Minibinder variants against a Planctomycetota methyltransferase domain protein

Target sequence: MQPRELLRLWDEAESIWSQRQDDDAFHGYVSADFEAIHHSLRKLRKRTHTFLEWGSGLGVVAIMASRLGFDAYGIEVEPELVALADELAERFAATPTFAVGSFIPDDFDEQLANGDEFHKTVVTDRDAYGELDMELRDFDLVYAYPWPEEHGVFRNIVRTCGAKHTLLLRYDAREGLTLSRPAKNRPEASR

Starting binder: MTLFVKYMVQYIKYLVHRGYKKGFSTEEISKNIMYKISKENGEYLTEEEIDFLFEKLKETLEKAR

Predicted structure:
């Protein structure tokens, strides 16, 4: 994407948010430093191809990834956000695939989901991987913007359900972007 | 408003929504979120920012009741 086109995408997303921020569907929507994210994705494109955004929201990151040449996907629990993300992708000539559902694989071991009642990610929804015709291990790069207590469990999901090569790019509102490879040292005998 | 404070406003909305969905009372939700603002995240916030977030919590709870 050209710099003007990126600015228009970010402005469109901000406009939608400004109009809709009191809607129930937007209760979990957050803005991020999309320029920094785009810069990181551009570098990572050289060694990664399949991209997944967890909690894709309006789909801004998945749209940017698609335009950078990733085979881009997004998972979002709110169907209204997926509908808006599809419309936004079409306007910016992007082809990400969005699915409604949970990004937590159905086979994830919940004993690894440490935290309190308010912290635990909801796991009552069916996972969306079947609708994508993908498994988490099919992704080279996963992007997430965790709530403060979710960073550990998100690493554990990729460690146990991703491929050994799967990279996790996390946006931390305090620290910025962090890149890791959670399954790097996973013992093959245990999973 | 900094990007972190904007994030915390949305975190409040997320936690309020989730708390009611799980059947917690307004008092239980309020107490938990005040703890997360001041104790778990307070070292990253000024006193003015904490006060602002407490007001946002109050507004969010009033809208969700």

All structures here are modeled, and the effects on binding are estimates that no experiment has tested.

1. Q: The starting binder is the first working design. In helix 1, its Y11 packs against target W147, P148 and E149 and hydrogen-bonds to E149, while N41 in helix 2 grazes target P148 and R174. What do Y11I and N41M do?
A: They bring a large predicted loss, with no reliable bound structure. Isoleucine lacks tyrosine's ring and hydroxyl, which may matter, though N41M could contribute.

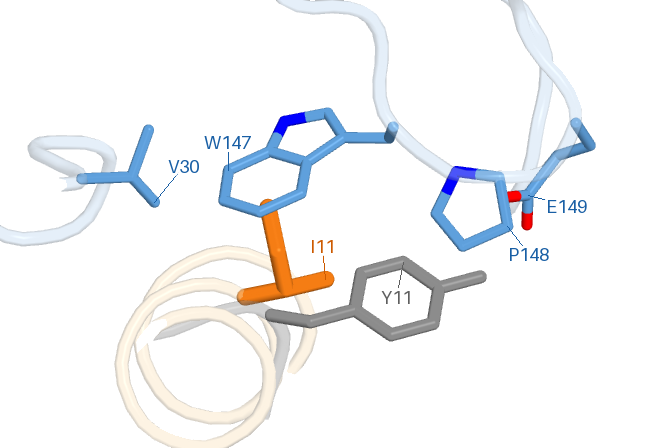
Y11I overlaid on the working design's pose near target W147, P148 and E149, with the old side chain gray, the new orange and target residues blue. Here and below, any dashes link polar atoms that lie close in one sampled model; the description keeps to bonds found in a majority of the models.

2. Q: Binder K13 in helix 1 brushes target Q21 and H27, and loop residue F24 rests on target E117 and F118. How do K13R and F24Y fare?
A: A gain is predicted, and this becomes the working design. R13 hydrogen-bonds to the backbone of target Q21 and D23 and packs on H27, while Y24 keeps F118. Binder Q10 also bonds to the target F26 backbone, and binder I29 reaches F118. Arginine's branched tip plausibly suits this loop's carbonyls, though neither mutation is tested alone.

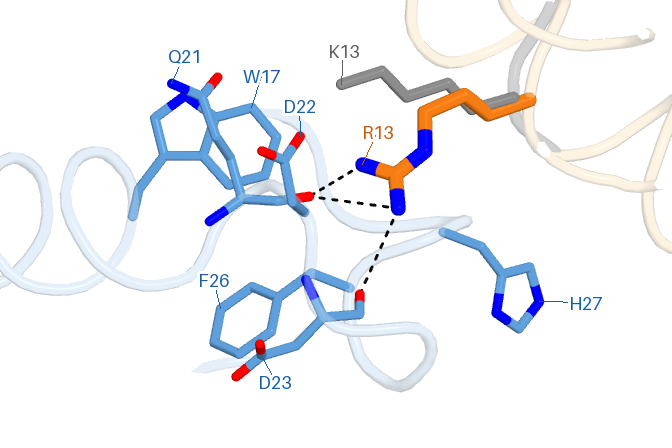
K13R beside target Q21, D23 and H27.

3. Q: Binder Y24 and N32, the latter in helix 2, both lean on target F118, and N32 hydrogen-bonds to target D116 and H119. What follows from Y24F and N32S?
A: Predicted binding is essentially unchanged, so the working design stays. Both new residues still touch F118, suggesting that the Y24 hydroxyl and the N32 hydrogen bonds are dispensable.

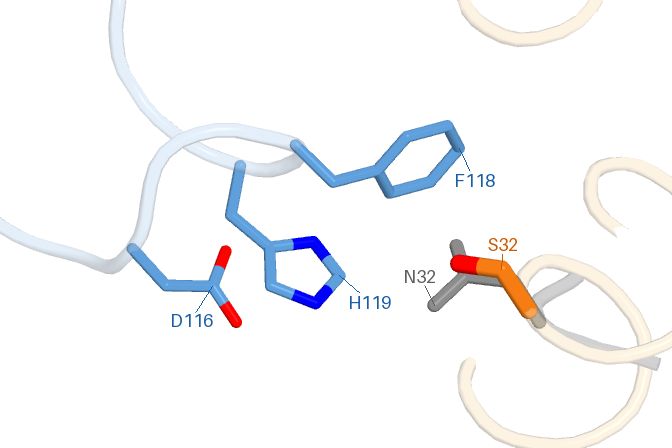
N32S beside target D116, F118 and H119.

4. Q: In helix 1, binder L3 contacts target Y171, and Y11 sits against target W147, P148 and E149. What happens with L3M and Y11V?
A: The predicted loss is large, and the binder finds no dependable placement. Valine is probably too short to replace tyrosine, although an effect of L3M cannot be excluded.

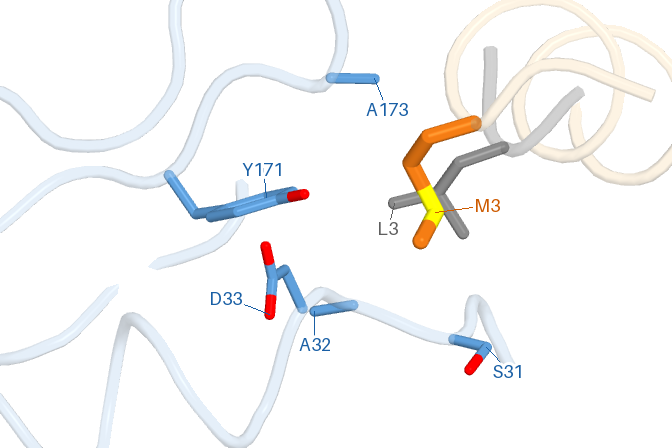
L3M near target A32, Y171 and A173.

5. Q: Binder Q10 packs on target W17 and V30 and hydrogen-bonds to the F26 and Y29 backbone. Binder R18, also in helix 1, bonds to the target K120 backbone and touches V122. What about Q10W and R18W?
A: This variant shows a large predicted loss and no trustworthy complex. Bulky, rigid tryptophans may crowd these sites and fail to reproduce the backbone bonds, but either mutation could be responsible.

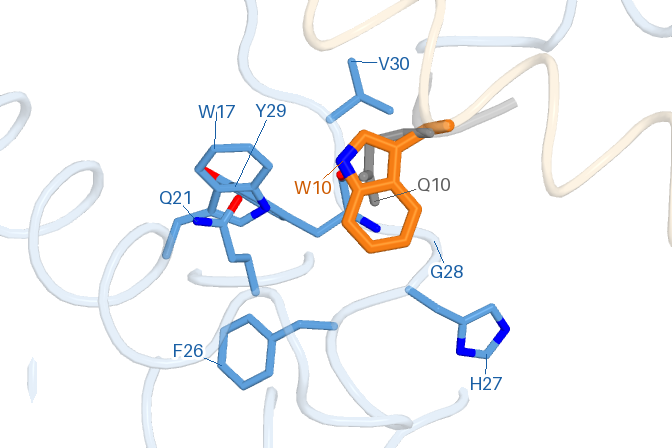
Q10W among target W17, F26, Y29 and V30.

6. Q: Binder Y11 contacts target W147, P148 and E149, and L15, a helical turn away, touches target H119. How do Y11Q and L15E compare?
A: Another large loss is predicted, with the binding mode unresolved. Glutamine can hydrogen-bond but offers no ring for packing, and glutamate at 15 might be repelled by target E149.

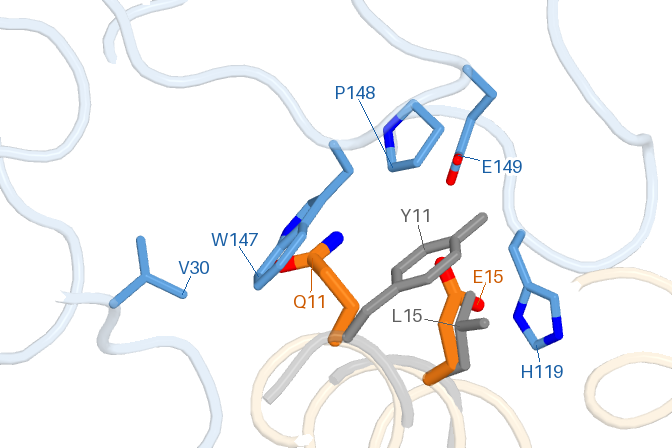
Y11Q and L15E overlaid on the working design's pose near target H119, W147 and E149.

7. Q: Binder Y7 in helix 1 packs against target Y145, W147, P148 and A173 and hydrogen-bonds to the P146 backbone. Binder K36 in helix 2 touches target H119 and forms a salt bridge with D116. What do Y7F and K36R change?
A: The prediction hardly moves, and the working design is retained. F7 keeps the packing and adds target V30, while R36 holds no lasting contact. The binder shifts, pairing its K6 with target E14 but losing contacts from its R13, H17 and Y24. The ring at 7 seems more important than the hydroxyl, though new contacts may mask a cost.

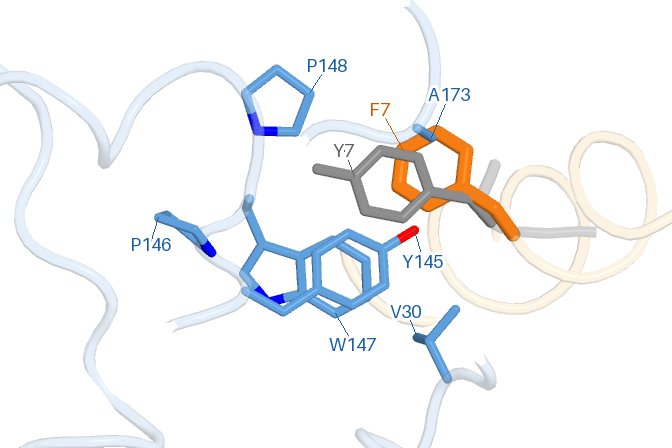
Y7F among target Y145, P146, W147 and P148.

8. Q: In helix 1, binder Y14 lies against target W147, and K22 skims the target loop from E117 to V122. Where do Y14Q and K22L lead?
A: No real change is predicted, and neither mutation is kept. Q14 still meets W147 and hydrogen-bonds to target H27, while L22 only grazes E117. Position 14 apparently does not require a ring.

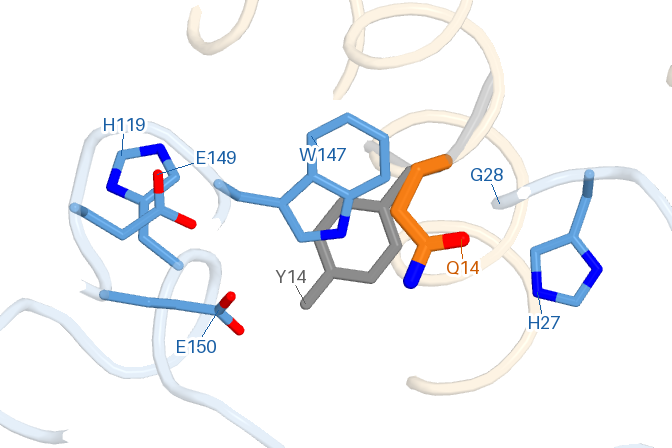
Y14Q beside target H27 and W147.

9. Q: Binder Y11 hydrogen-bonds to target E149 beside W147 and P148, and binder Y24 covers target F118. What results from Y11D and Y24R?
A: The result is a large predicted loss, without a credible docked structure. Aspartate would put negative charge near E149, and both mutations remove aromatic packing, so both may contribute.

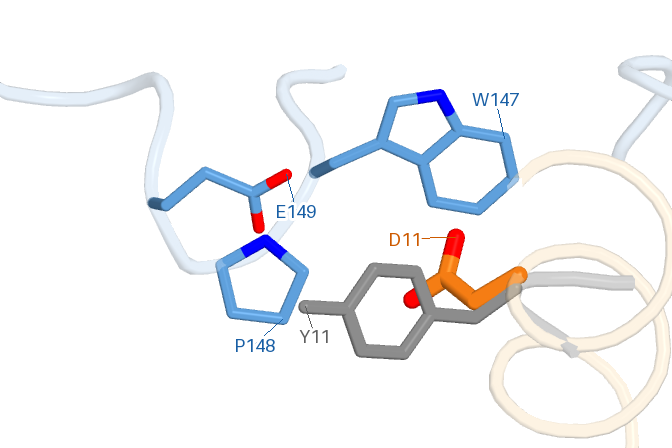
Y11D overlaid on the working design's pose near target W147, P148 and E149.

10. Q: In helix 2, binder N32 bonds to target D116 and H119 and touches F118, while Y44 packs on target R174. How do N32F and Y44T perform?
A: They give a predicted loss. F32 packs on the same residues without hydrogen bonds, and T44 touches and hydrogen-bonds to R174. Target E149 gains a salt bridge with binder K36, but loses its packing with binder Y11 and lies near the like-charged binder E40. Since N32S was tolerated, that rearrangement or the missing ring at 44 seems a likelier cause than the lost bonds.

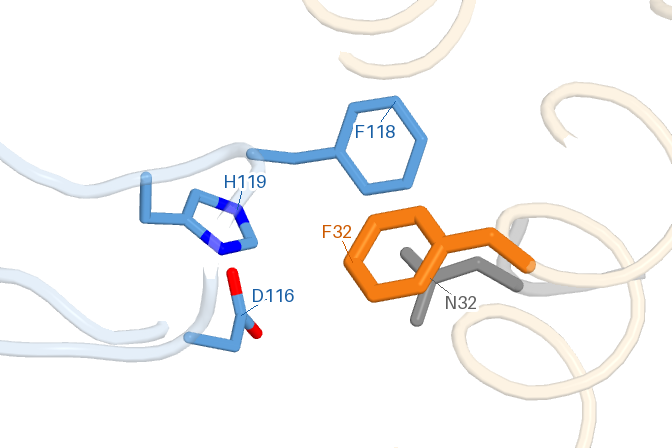
N32F beside target D116, F118 and H119.

11. Q: Binder Y11 packs on target W147 and P148 and bonds to E149, while binder Y24 rests on target F118. What is the effect of Y11F and Y24D?
A: A large loss is predicted, and no convincing pose emerges. Phenylalanine keeps the ring, hinting that the hydroxyl's bond to E149 matters too. However, aspartate at 24, near the acidic target E117, could also explain it.

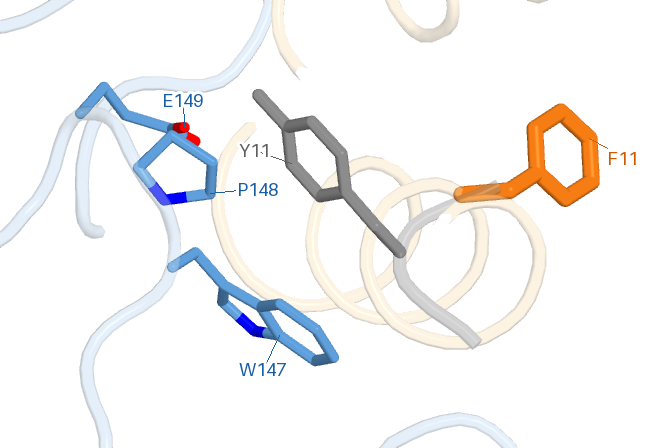
Y11F overlaid on the working design's pose near target W147, P148 and E149.

12. Q: In helix 2, binder I33 has no persistent target contact, and N41 only brushes target P148. What comes of I33V and N41Q?
A: The pair yields a predicted gain and joins the working design. Q41 now packs against P148, while V33 stays off the target. Glutamine's extra length may help, but V33 could also act through the binder's own packing.

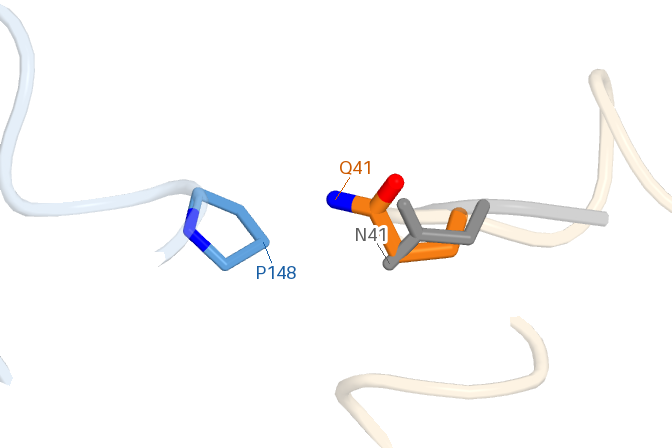
N41Q beside target P148.

13. Q: Binder L15 now just grazes target E149, and binder Y44 lies on target R174. How do L15F and Y44A turn out?
A: The variant suffers a large predicted loss. F15 packs on target F118, H119 and W147, A44 still touches R174, and binder Y11 gains a hydrogen bond to H119. These added contacts do not explain the result, although both variants that remove the ring at 44 lose ground.

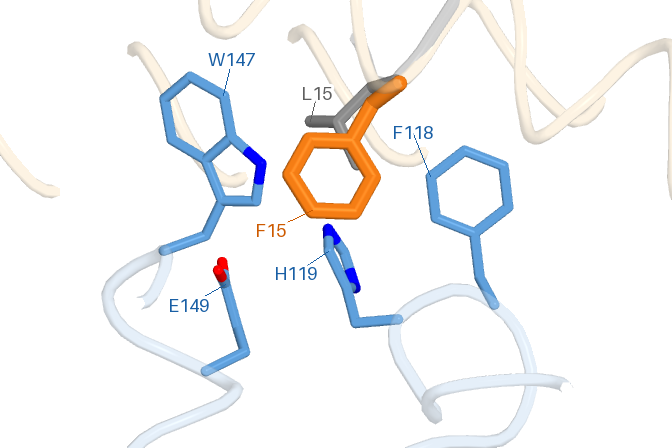
L15F among target F118, H119, W147 and E149.

14. Q: Binder R13 bonds to the backbone of target Q21 and D23 and packs on H27, while binder Y14 touches target W147. What do R13P and Y14I produce?
A: They produce a large predicted loss, leaving the binder's position uncertain. Proline removes arginine's hydrogen bonds and probably distorts helix 1, though isoleucine may also fit poorly.

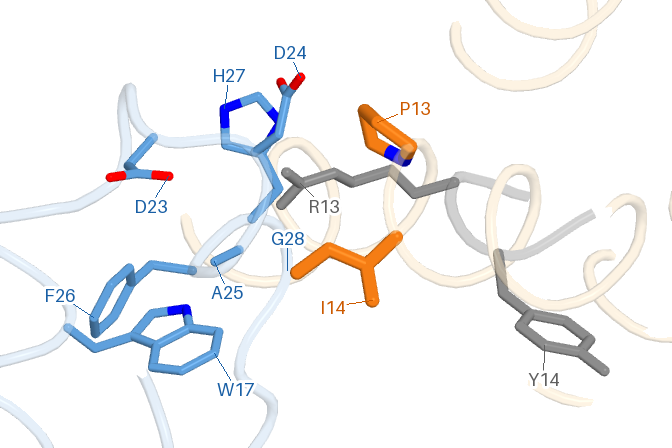
R13P and Y14I near target D23, F26 and H27.

15. Q: Binder R13 contacts target Q21, D23 and H27, and binder Y24 packs on target F118. What is the outcome of R13K and Y24K?
A: A loss is predicted. K13 keeps Q21 and H27 but drops the D23 bond, and K24 merely skims target E117. Binder N32 also leaves F118, while binder R18 gains a salt bridge with target E149. Weaker backbone bonding and reduced cover of F118 are both plausible causes.

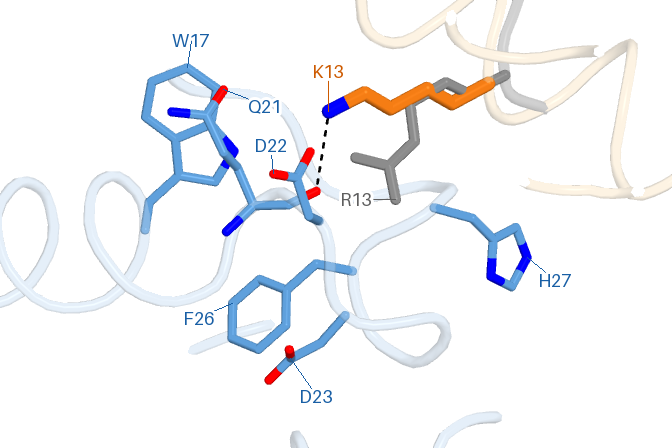
R13K beside target Q21, D23 and H27.

The best design overall is variant 12, carrying K13R, F24Y, I33V and N41Q. It has a confidently modeled interface and a large predicted gain over the start.

Final binder: MTLFVKYMVQYIRYLVHRGYKKGYSTEEISKNVMYKISKEQGEYLTEEEIDFLFEKLKETLEKAR

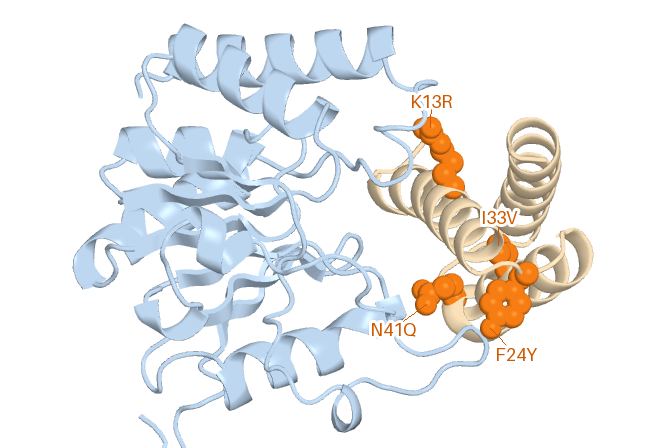
The final complex, with the target pale blue, the binder pale orange and side chains that differ from the start as orange spheres.

The predictions favor an interface carried by binder helix 1, with an aromatic ring at 7 and tyrosine at 11 against target W147 and P148, the latter residue of the binder also bonding to target E149. Glutamine at 10 and arginine at 13 and 18 suit the exposed backbone of the target's loops. Around this core, the models prefer an aromatic residue at 24 on target F118, glutamine at 41 on P148 (alongside valine at 33) and tyrosine at 44 on R174. Position 14 accepts tyrosine or glutamine, and 32 accepts asparagine or serine.

The predictions argue most consistently against replacing binder Y11. They also disfavor charge at 24, proline within helix 1, tryptophans at 10 and 18, and added bulk at 15 or 32 paired with a small residue at 44. Because every variant combines mutations, these single-position preferences remain inferences.